Side-chain replacements in a minibinder against a Shewanella DUF3630 family protein

Target, a DUF3630 family protein from Shewanella: MTIHWPLLLKAANDKQLMLLDSQEDWLAERDHLKAEALTLIDSQGISYHCQGGVILASGKQIPLSEVVLWVSDYACQNGHFCSAKIGADSLAQLFEMVRYLEAQ

Starting binder: SREDFTPEERAAAREMADKIYDKFYAGKAKSEEEAEAYLDFLKQLYPDTVELALEYLEERLAQ

Predicted structure:
């Protein structure tokens, strides 16, 4: 299994998003995360879940429109506009938006 | 056009126009560069909403 970094992590119980640039970044963060509540998408759009601290392919197809909603909710949670439409047409644009939102 | 937005989205555009006004005209930015960076950020994330917000801002400035 080859992960195409970066990974976008989505937490199920809040609207938290995080980008990880490498396996090293994942290993640094995994003890701080509720692993059973994570959905992950790599840069090629392949989705994963986490079990026992291990990233596993999920086989789930996650449509772009769902990731748009994740980013919109993340922006709202972080004090940005909750009803403004996110203007992204690609996963790459959404990843860039998450990086920008993390840096705020 | 404004008809392409829900009432909630139009309200967001009005709030956005107010925040842009504050950065450029009410001293809520540390510098002109900060105000421009904020506008660029909004254009990157919310291009359609920013377009409407700038229409509202123009209306406000014309008053």
């Amino acid at each position: 299994m080859t992960i195409h970094w970066p990974l976008l992590l989505k937490a199920a119980n809040d609207k938290q998003l995080m980008l990880l640039d490498s396996q090293e970044d994942w290993l640094a963060e995994r003890d701080h995360l509720k692993a059973e509540a994570l959905t992950l998408i790599d840069s090629q759009g392949i989705s994963y879940h986490c079990q026992g601290g291990v990233i596993l392919a999920s086989g789930k197809q996650i449509p772009l429109s769902e990731v748009v909603l994740w980013v919109s909710d993340y922006a709202c949670q972080n004090g940005h506009f909750c009803s403004a439409k996110i203007g992204a047409d690609s996963l790459a644009q959404l990843f860039e938006m998450v990086r920008y939102l993390e840096a705020q | 056009s404004r008809e392409d937005f829900t009432p909630e989205e139009r309200a967001a555009a009005r709030e956005m126009a107010d925040k842009i006004y504050d950065k450029f005209y009410a001293g809520k930015a540390k510098s002109e560069e900060e105000a421009e960076a904020y506008l660029d950020f909004l254009k990157q994330l919310y291009p359609d909403t920013v377009e409407l917000a700038l229409e509202y801002l123009e209306e406000r400035l014309a008053q």

All structures, and every gain, loss or tie described here, were computed rather than measured.

1. The first trial put proline in place of Met16, in the binder's first helix. The variant's predicted affinity, set against the starting design, came out far behind. Met16 had rested against the target's Phe81, and with proline no reliable bound arrangement emerged. Proline lacks the backbone hydrogen that a helix uses for bonding, so it may have distorted the helix as well as removing that contact.

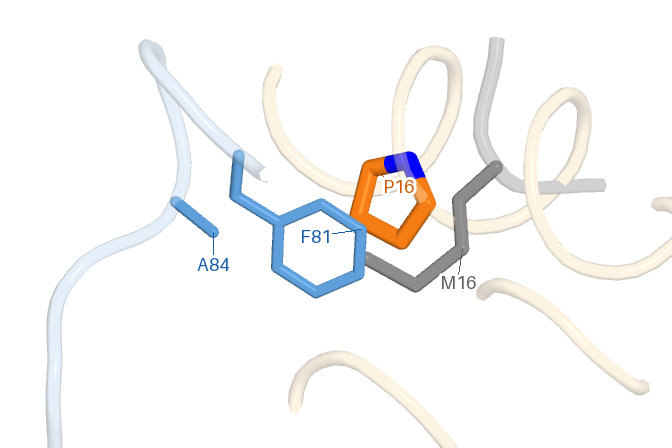
Proline in place of binder Met16 near target Phe81 and Ala84, with the old side chain gray, the new one orange and target residues blue. Each close-up shows one of several predicted models, with close polar atoms joined by dashes; a bond that most other predictions lack is treated as absent in the text.

2. This trial combined aspartate in place of Glu9, serine in place of Tyr46 and valine in place of Pro47. In summary, the prediction was a setback. The binder shifted, and its Asp9 formed a salt bridge with target Lys85. However, Tyr46, in the loop before the third helix, had lain against target Phe81, Ala84 and Ile86, whereas serine only grazed Lys85. Valine lost the proline's contact with target Gly87. Lost packing may have outweighed the new charge pair, though no single replacement could be blamed.

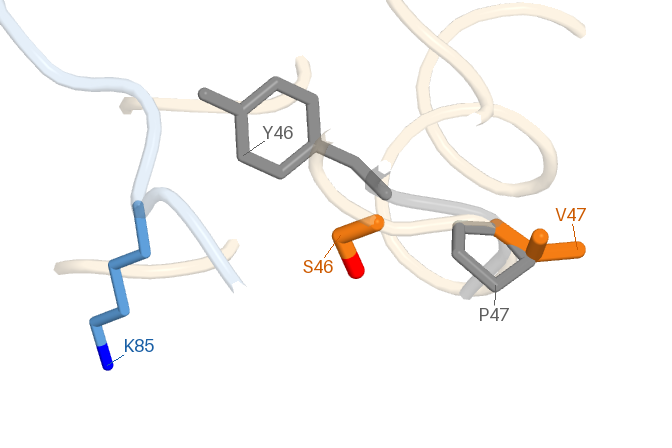
Serine in place of Tyr46 and valine in place of Pro47 near target Lys85, with the old binder laid onto the new pose.

3. Tyrosine in place of Ala12, in the binder's first helix, probably impaired binding severely, according to the prediction. The alanine had sat against target Ser83 and Ala84, and the variant could not be placed on the target with any certainty. A methyl group fits where two surfaces approach closely, and there was likely no room for a ring.

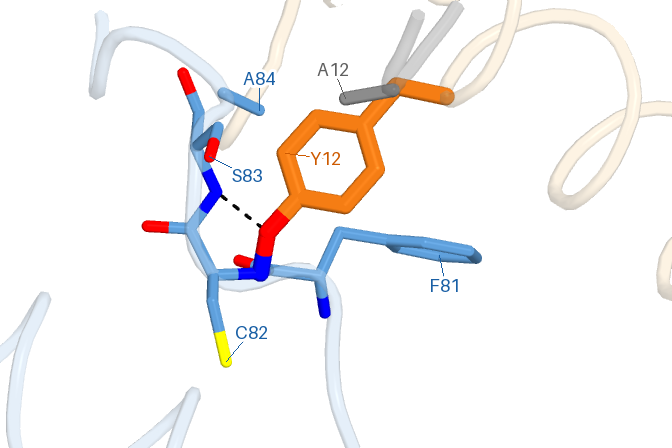
Tyrosine in place of Ala12, with target Phe81, Cys82, Ser83 and Ala84.

4. With glycine in place of the binder's Tyr46, the modelled complex showed impaired binding. The ring's packing on target Phe81, Ala84 and Ile86 gave way to glancing contact with Lys85 and Gly87. New contacts elsewhere, including a hydrogen bond from binder Lys19 to the backbone of target Gly79, did not compensate. As with serine, the likely cost was uncovering a hydrophobic patch with nothing to take the ring's place.

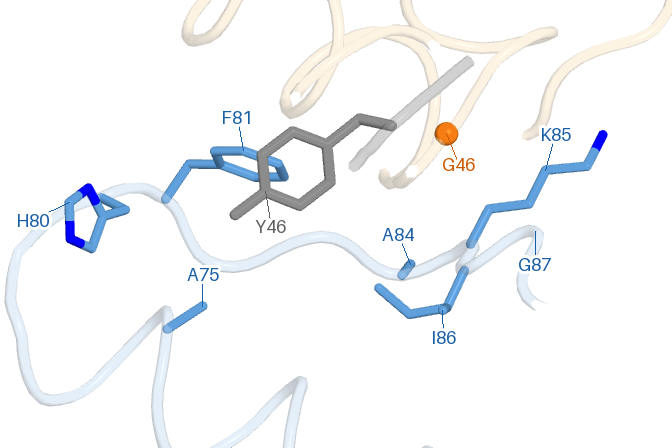
Glycine in place of Tyr46, with target residues including Phe81, Ala84, Lys85, Ile86 and Gly87.

5. According to the prediction, phenylalanine in place of Leu45 made the binder better at holding the target. This loop position kept its backbone hydrogen bond with target Gly87, while its side-chain contacts moved from target Met97 and Leu101 to Gln93, Glu96 and Met97. Binder Phe41 and Tyr46 also gained contact with Met97. The broad ring plausibly covered this face of the target helix more fully. The variant became the working design.

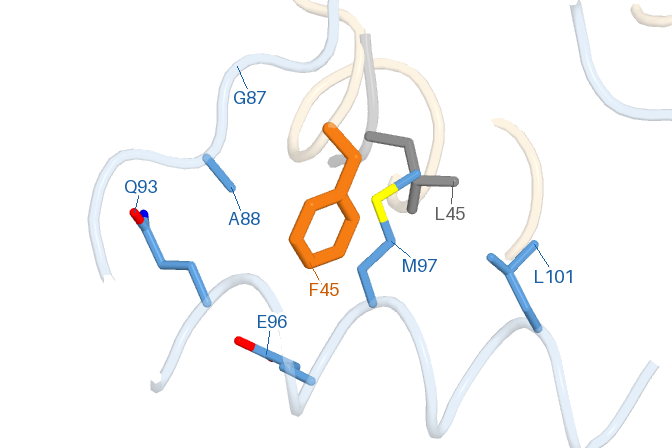
Phenylalanine in place of Leu45, with target Gly87, Gln93, Glu96, Met97 and Leu101.

6. Next came asparagine in place of Glu9, in the binder's first helix. Its computed affinity came out behind that of the working design. Glutamate had only brushed target Ser83, and asparagine hydrogen-bonded to that residue's backbone, so the contacts did not explain the loss. Asparagine is less suited to helices than glutamate, which may have mattered more than the added bond.

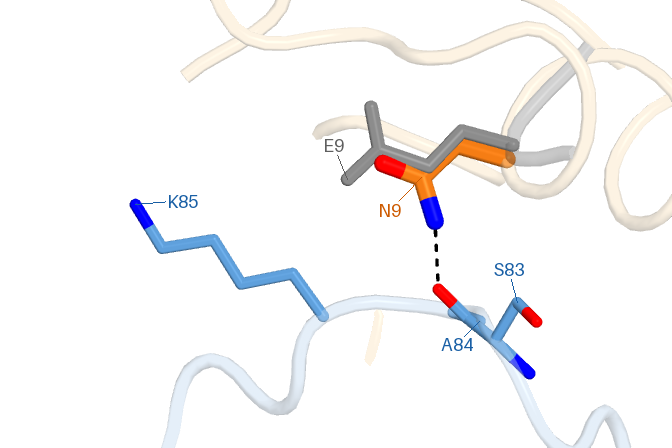
Asparagine in place of Glu9, with target Ser83, Ala84 and Lys85.

7. For lysine in place of Ala37, in the binder's second helix, the predicted result was a neutral change. Alanine had only skimmed target Tyr100, and lysine found no lasting partner. With little to lose at this position, a flexible charged chain could presumably sit in solvent. The working design kept alanine.

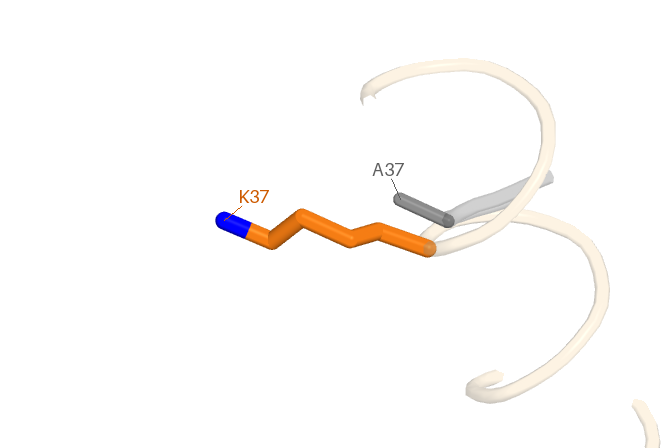
Lysine in place of Ala37, with no target residue near enough to be drawn.

8. Methionine in place of Gln44, at the end of the binder's second helix, probably weakened binding in the model. Glutamine had hydrogen-bonded to target Glu96, which methionine hardly reached. In this arrangement, the replacement seemed to give up a polar partnership without finding a hydrophobic surface in return.

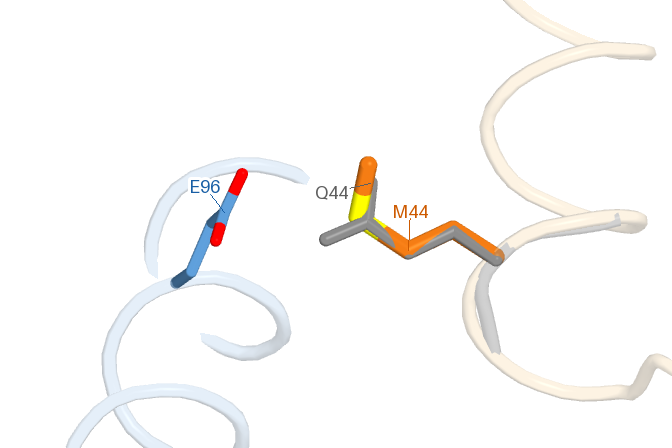
Methionine in place of Gln44, with target Glu96.

9. With phenylalanine in place of Thr49, in the binder's third helix, the complex showed essentially unchanged predicted binding. The ring kept threonine's contact with target Ala84 and extended to Lys85. Binder Tyr46 also reached Lys85, but Pro47 lost its contact with target Gly87. These gains and losses may have cancelled, and threonine stayed.

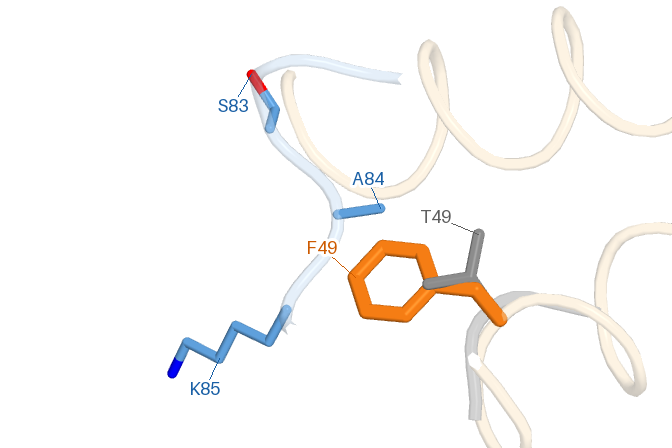
Phenylalanine in place of Thr49, with target Ser83, Ala84 and Lys85.

10. Methionine in place of Gln44, glutamate in place of Tyr46 and phenylalanine in place of Thr49 were tried together. The prediction had the binder far better at holding the target, and all three were carried forward. The binder shifted. Met44 gave up the glutamine's bond to target Glu96, but bonded backbone to backbone with Gly87 and Ala88 and nestled against Gln93 and Met97. Glu46 made a backbone hydrogen bond with target Lys85 and lay against Lys85 and Gly87, while binder Phe45 now covered Phe81, Ala84 and Ile86, much as Tyr46 once had. Phe49 rested on target Ala84 and Lys85. Binder Phe5 and Glu9 also gained contact with Lys85, whereas Glu15, Met16 and Lys19 stopped packing on target Phe81. Neither Met44 nor Phe49 had helped alone, and Glu46 was never tried alone, so the gain belonged to the set. It plausibly arose because the binder's loop settled along the target's loop in a new register.

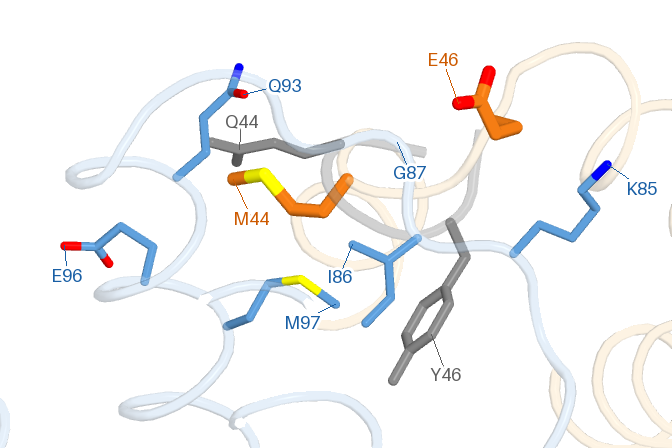
Glutamate in place of Tyr46 and methionine in place of Gln44 near target Lys85, Ile86, Gly87, Gln93, Glu96 and Met97, with the old binder laid onto the new pose.

11. Aspartate was tried in place of Glu8, in the binder's first helix. Set against the new working design, its predicted affinity fell behind. Both side chains only grazed target Ser83, although binder Ala37 lost contact with target Tyr100. The local contacts offered no explanation, but aspartate's weaker preference for helices was a possible cause.

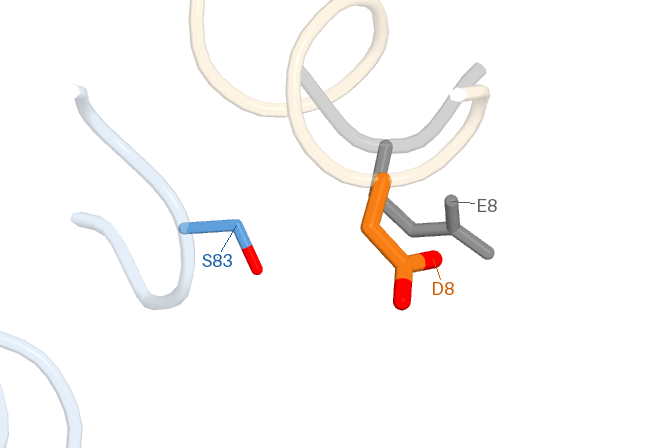
Aspartate in place of Glu8, with target Ser83.

12. Leucine in place of Lys23, further along the same helix, amounted to a neutral change in the prediction. Lysine had scarcely met target Tyr100, and leucine made no persistent contact. Binder Ala12 lost its packing on target Ser83, and binder Lys19 its hydrogen bond to the backbone of target His80, without evident cost. A hydrophobic side chain apparently had nothing to grip here, and lysine was retained.

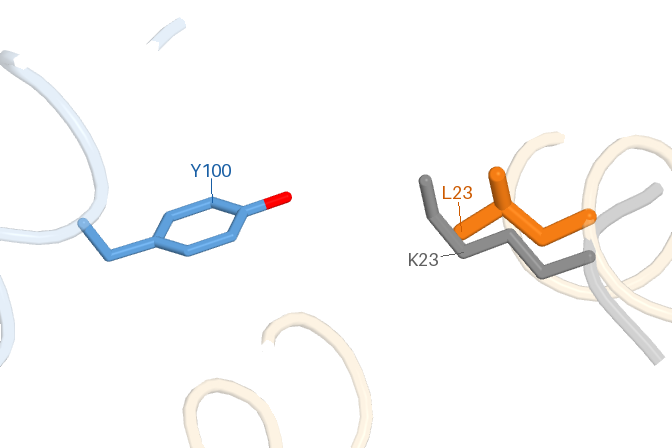
Leucine in place of Lys23, with target Tyr100.

13. Arginine in place of Asp40, in the binder's second helix, was predicted to impair binding greatly. Neither residue made steady contact with the target. Binder Met16 and Lys19 returned to target Phe81, while the Ala12 contact and Lys19 hydrogen bond lost in the previous trial disappeared again. Since those losses had been tolerated there, the contacts did not account for so large a drop. The charge reversal may have acted indirectly.

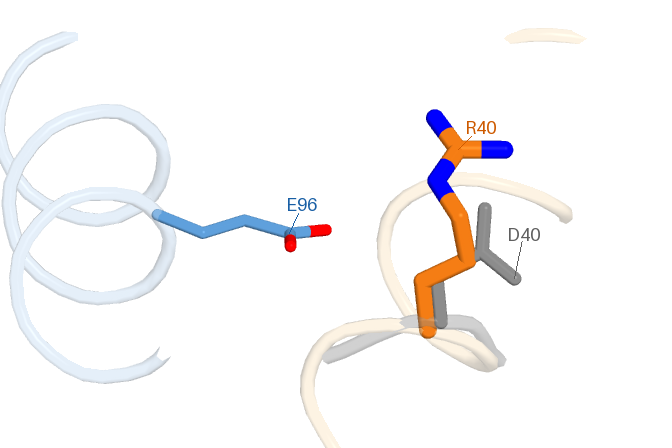
Arginine in place of Asp40, with target Glu96.

14. With tyrosine in place of Met44, glutamine in place of Phe45 and leucine in place of Phe49, the modelled complex showed greatly impaired binding. The binder sat in a different orientation. Tyr44 bonded to the backbone of target Glu96 and leaned on Tyr100, but the backbone pairing with Gly87 and Ala88 was gone. Phe45 had touched target Phe81, Ala84, Lys85, Ile86 and Met97, of which glutamine kept only Met97. Leu49 lost the ring's hold on target Ala84 and Lys85. The cost could not be divided among the replacements, but together they appeared to dismantle the center of the interface.

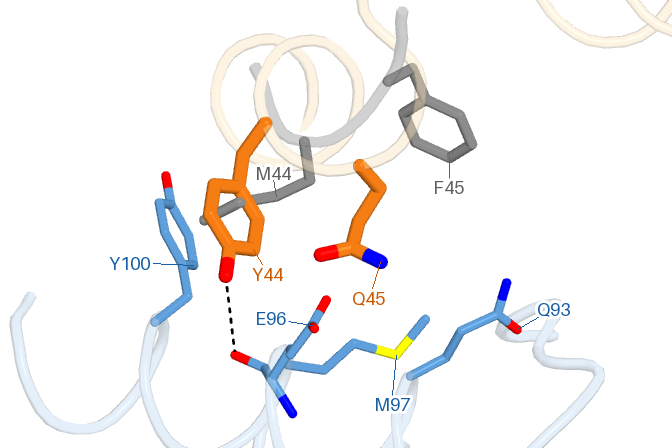
Glutamine in place of Phe45 and tyrosine in place of Met44 near target Gln93, Glu96, Met97 and Tyr100, with the old binder laid onto the new pose.

15. According to the prediction, leucine in place of Phe41 made the binder far worse at holding the target. From the second helix, the ring had spanned target Phe81, Met97, Tyr100 and Leu101. With leucine, no dependable complex was found. Hydrophobicity alone was evidently insufficient, suggesting that this cluster needed the reach and flat face of an aromatic ring.

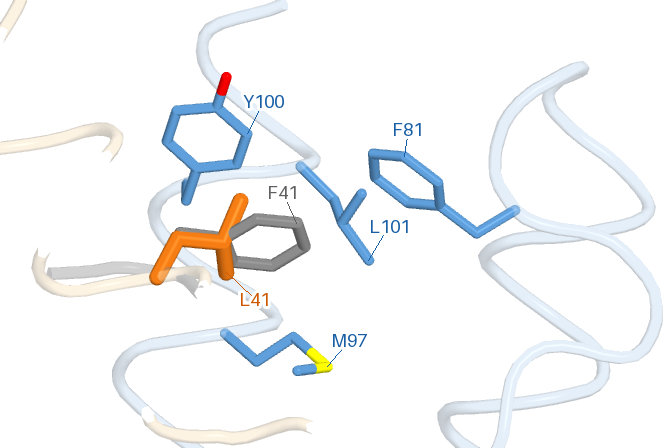
Leucine in place of Phe41, with target Phe81, Met97, Tyr100 and Leu101.

16. With isoleucine in place of the binder's Ala12, the computed affinity came out far behind that of the working design. Alanine still sat against target Ser83 and Ala84, and isoleucine, like tyrosine earlier, left the binder without a well-defined position. The shared result for a branched chain and a ring pointed to a lack of space.

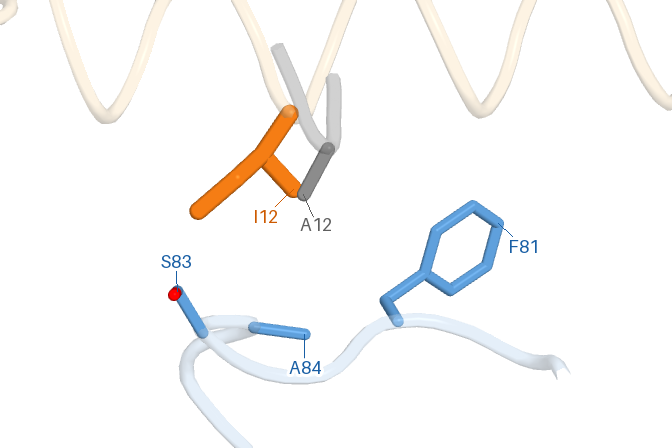
Isoleucine in place of Ala12, with target Phe81, Ser83 and Ala84.

17. For asparagine in place of the binder's Glu8, the predicted verdict was a setback. Glutamate's faint contact with target Ser83 became equally faint contact with Cys82 and Ser83. Binder Ala12 lost its packing on Ser83, Met16 and Lys19 regained target Phe81, and Lys19's hydrogen bond moved off the backbone of target His80 to its side chain. Since aspartate had also fallen short, charge alone was an unlikely explanation. Both replacements are shorter than glutamate and less favorable in a helix.

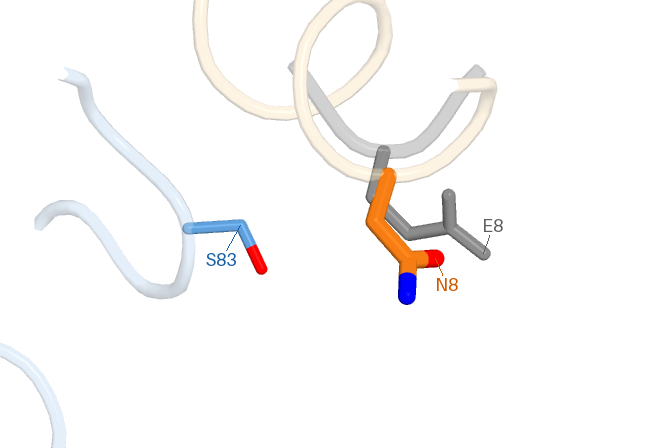
Asparagine in place of Glu8, with target Ser83.

18. Leucine in place of the binder's Met44 probably improved binding, by the computed estimate. It preserved the backbone hydrogen bonds with target Gly87 and Ala88 and the packing on Gln93 and Met97, and added contact with Glu96. Its branched, less flexible side chain may have fitted the target helix more snugly. The replacement was kept.

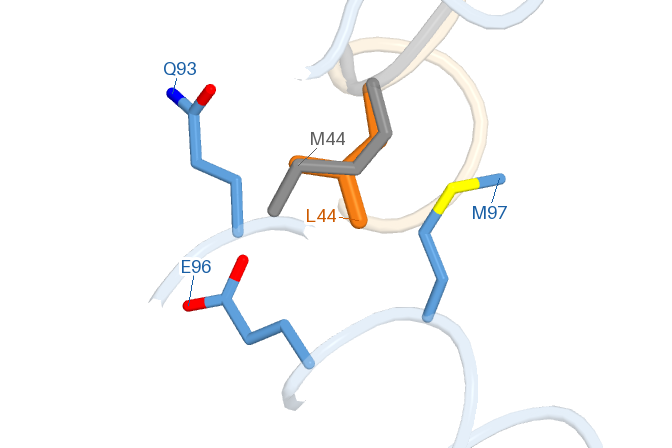
Leucine in place of Met44, with target Gln93, Glu96 and Met97.

That variant was the best design overall. It carried Leu44, Phe45, Glu46 and Phe49, had a confidently modelled interface, and was predicted to bind far better than the starting design.

Final binder: SREDFTPEERAAAREMADKIYDKFYAGKAKSEEEAEAYLDFLKLFEPDFVELALEYLEERLAQ

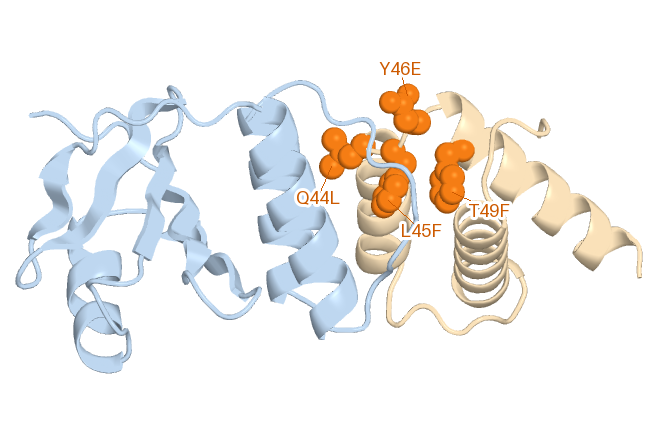
The whole final complex, with the target pale blue, the binder pale orange and the side chains that differ from the start as orange spheres.

The predictions favored a binder that covered the target's hydrophobic patch and paired with the backbone of the loop beside it. Aromatic rings suited binder position 41, against target Phe81, Met97, Tyr100 and Leu101, and position 45, against Phe81, Ala84, Ile86 and Met97. Leucine suited position 44, packing on target Gln93, Glu96 and Met97 while its backbone bonded to Gly87 and Ala88. Binder Glu46 continued that pairing at target Lys85, around which binder Phe5, Glu9 and Phe49 gathered. The residues at 44, 46 and 49 were favored in combination. In the first helix, position 12 called for a small side chain against target Ser83 and Ala84, and Lys19 bonded to the backbone of target His80.

The predictions argued against bulk at binder position 12, proline at 16, aspartate or asparagine for the glutamate at 8, asparagine at 9, arginine at 40 and leucine at 41. They also disfavored removing a ring from the hydrophobic patch unless another took its place. The replacements tried at the peripheral positions 23 and 37 offered no predicted gain.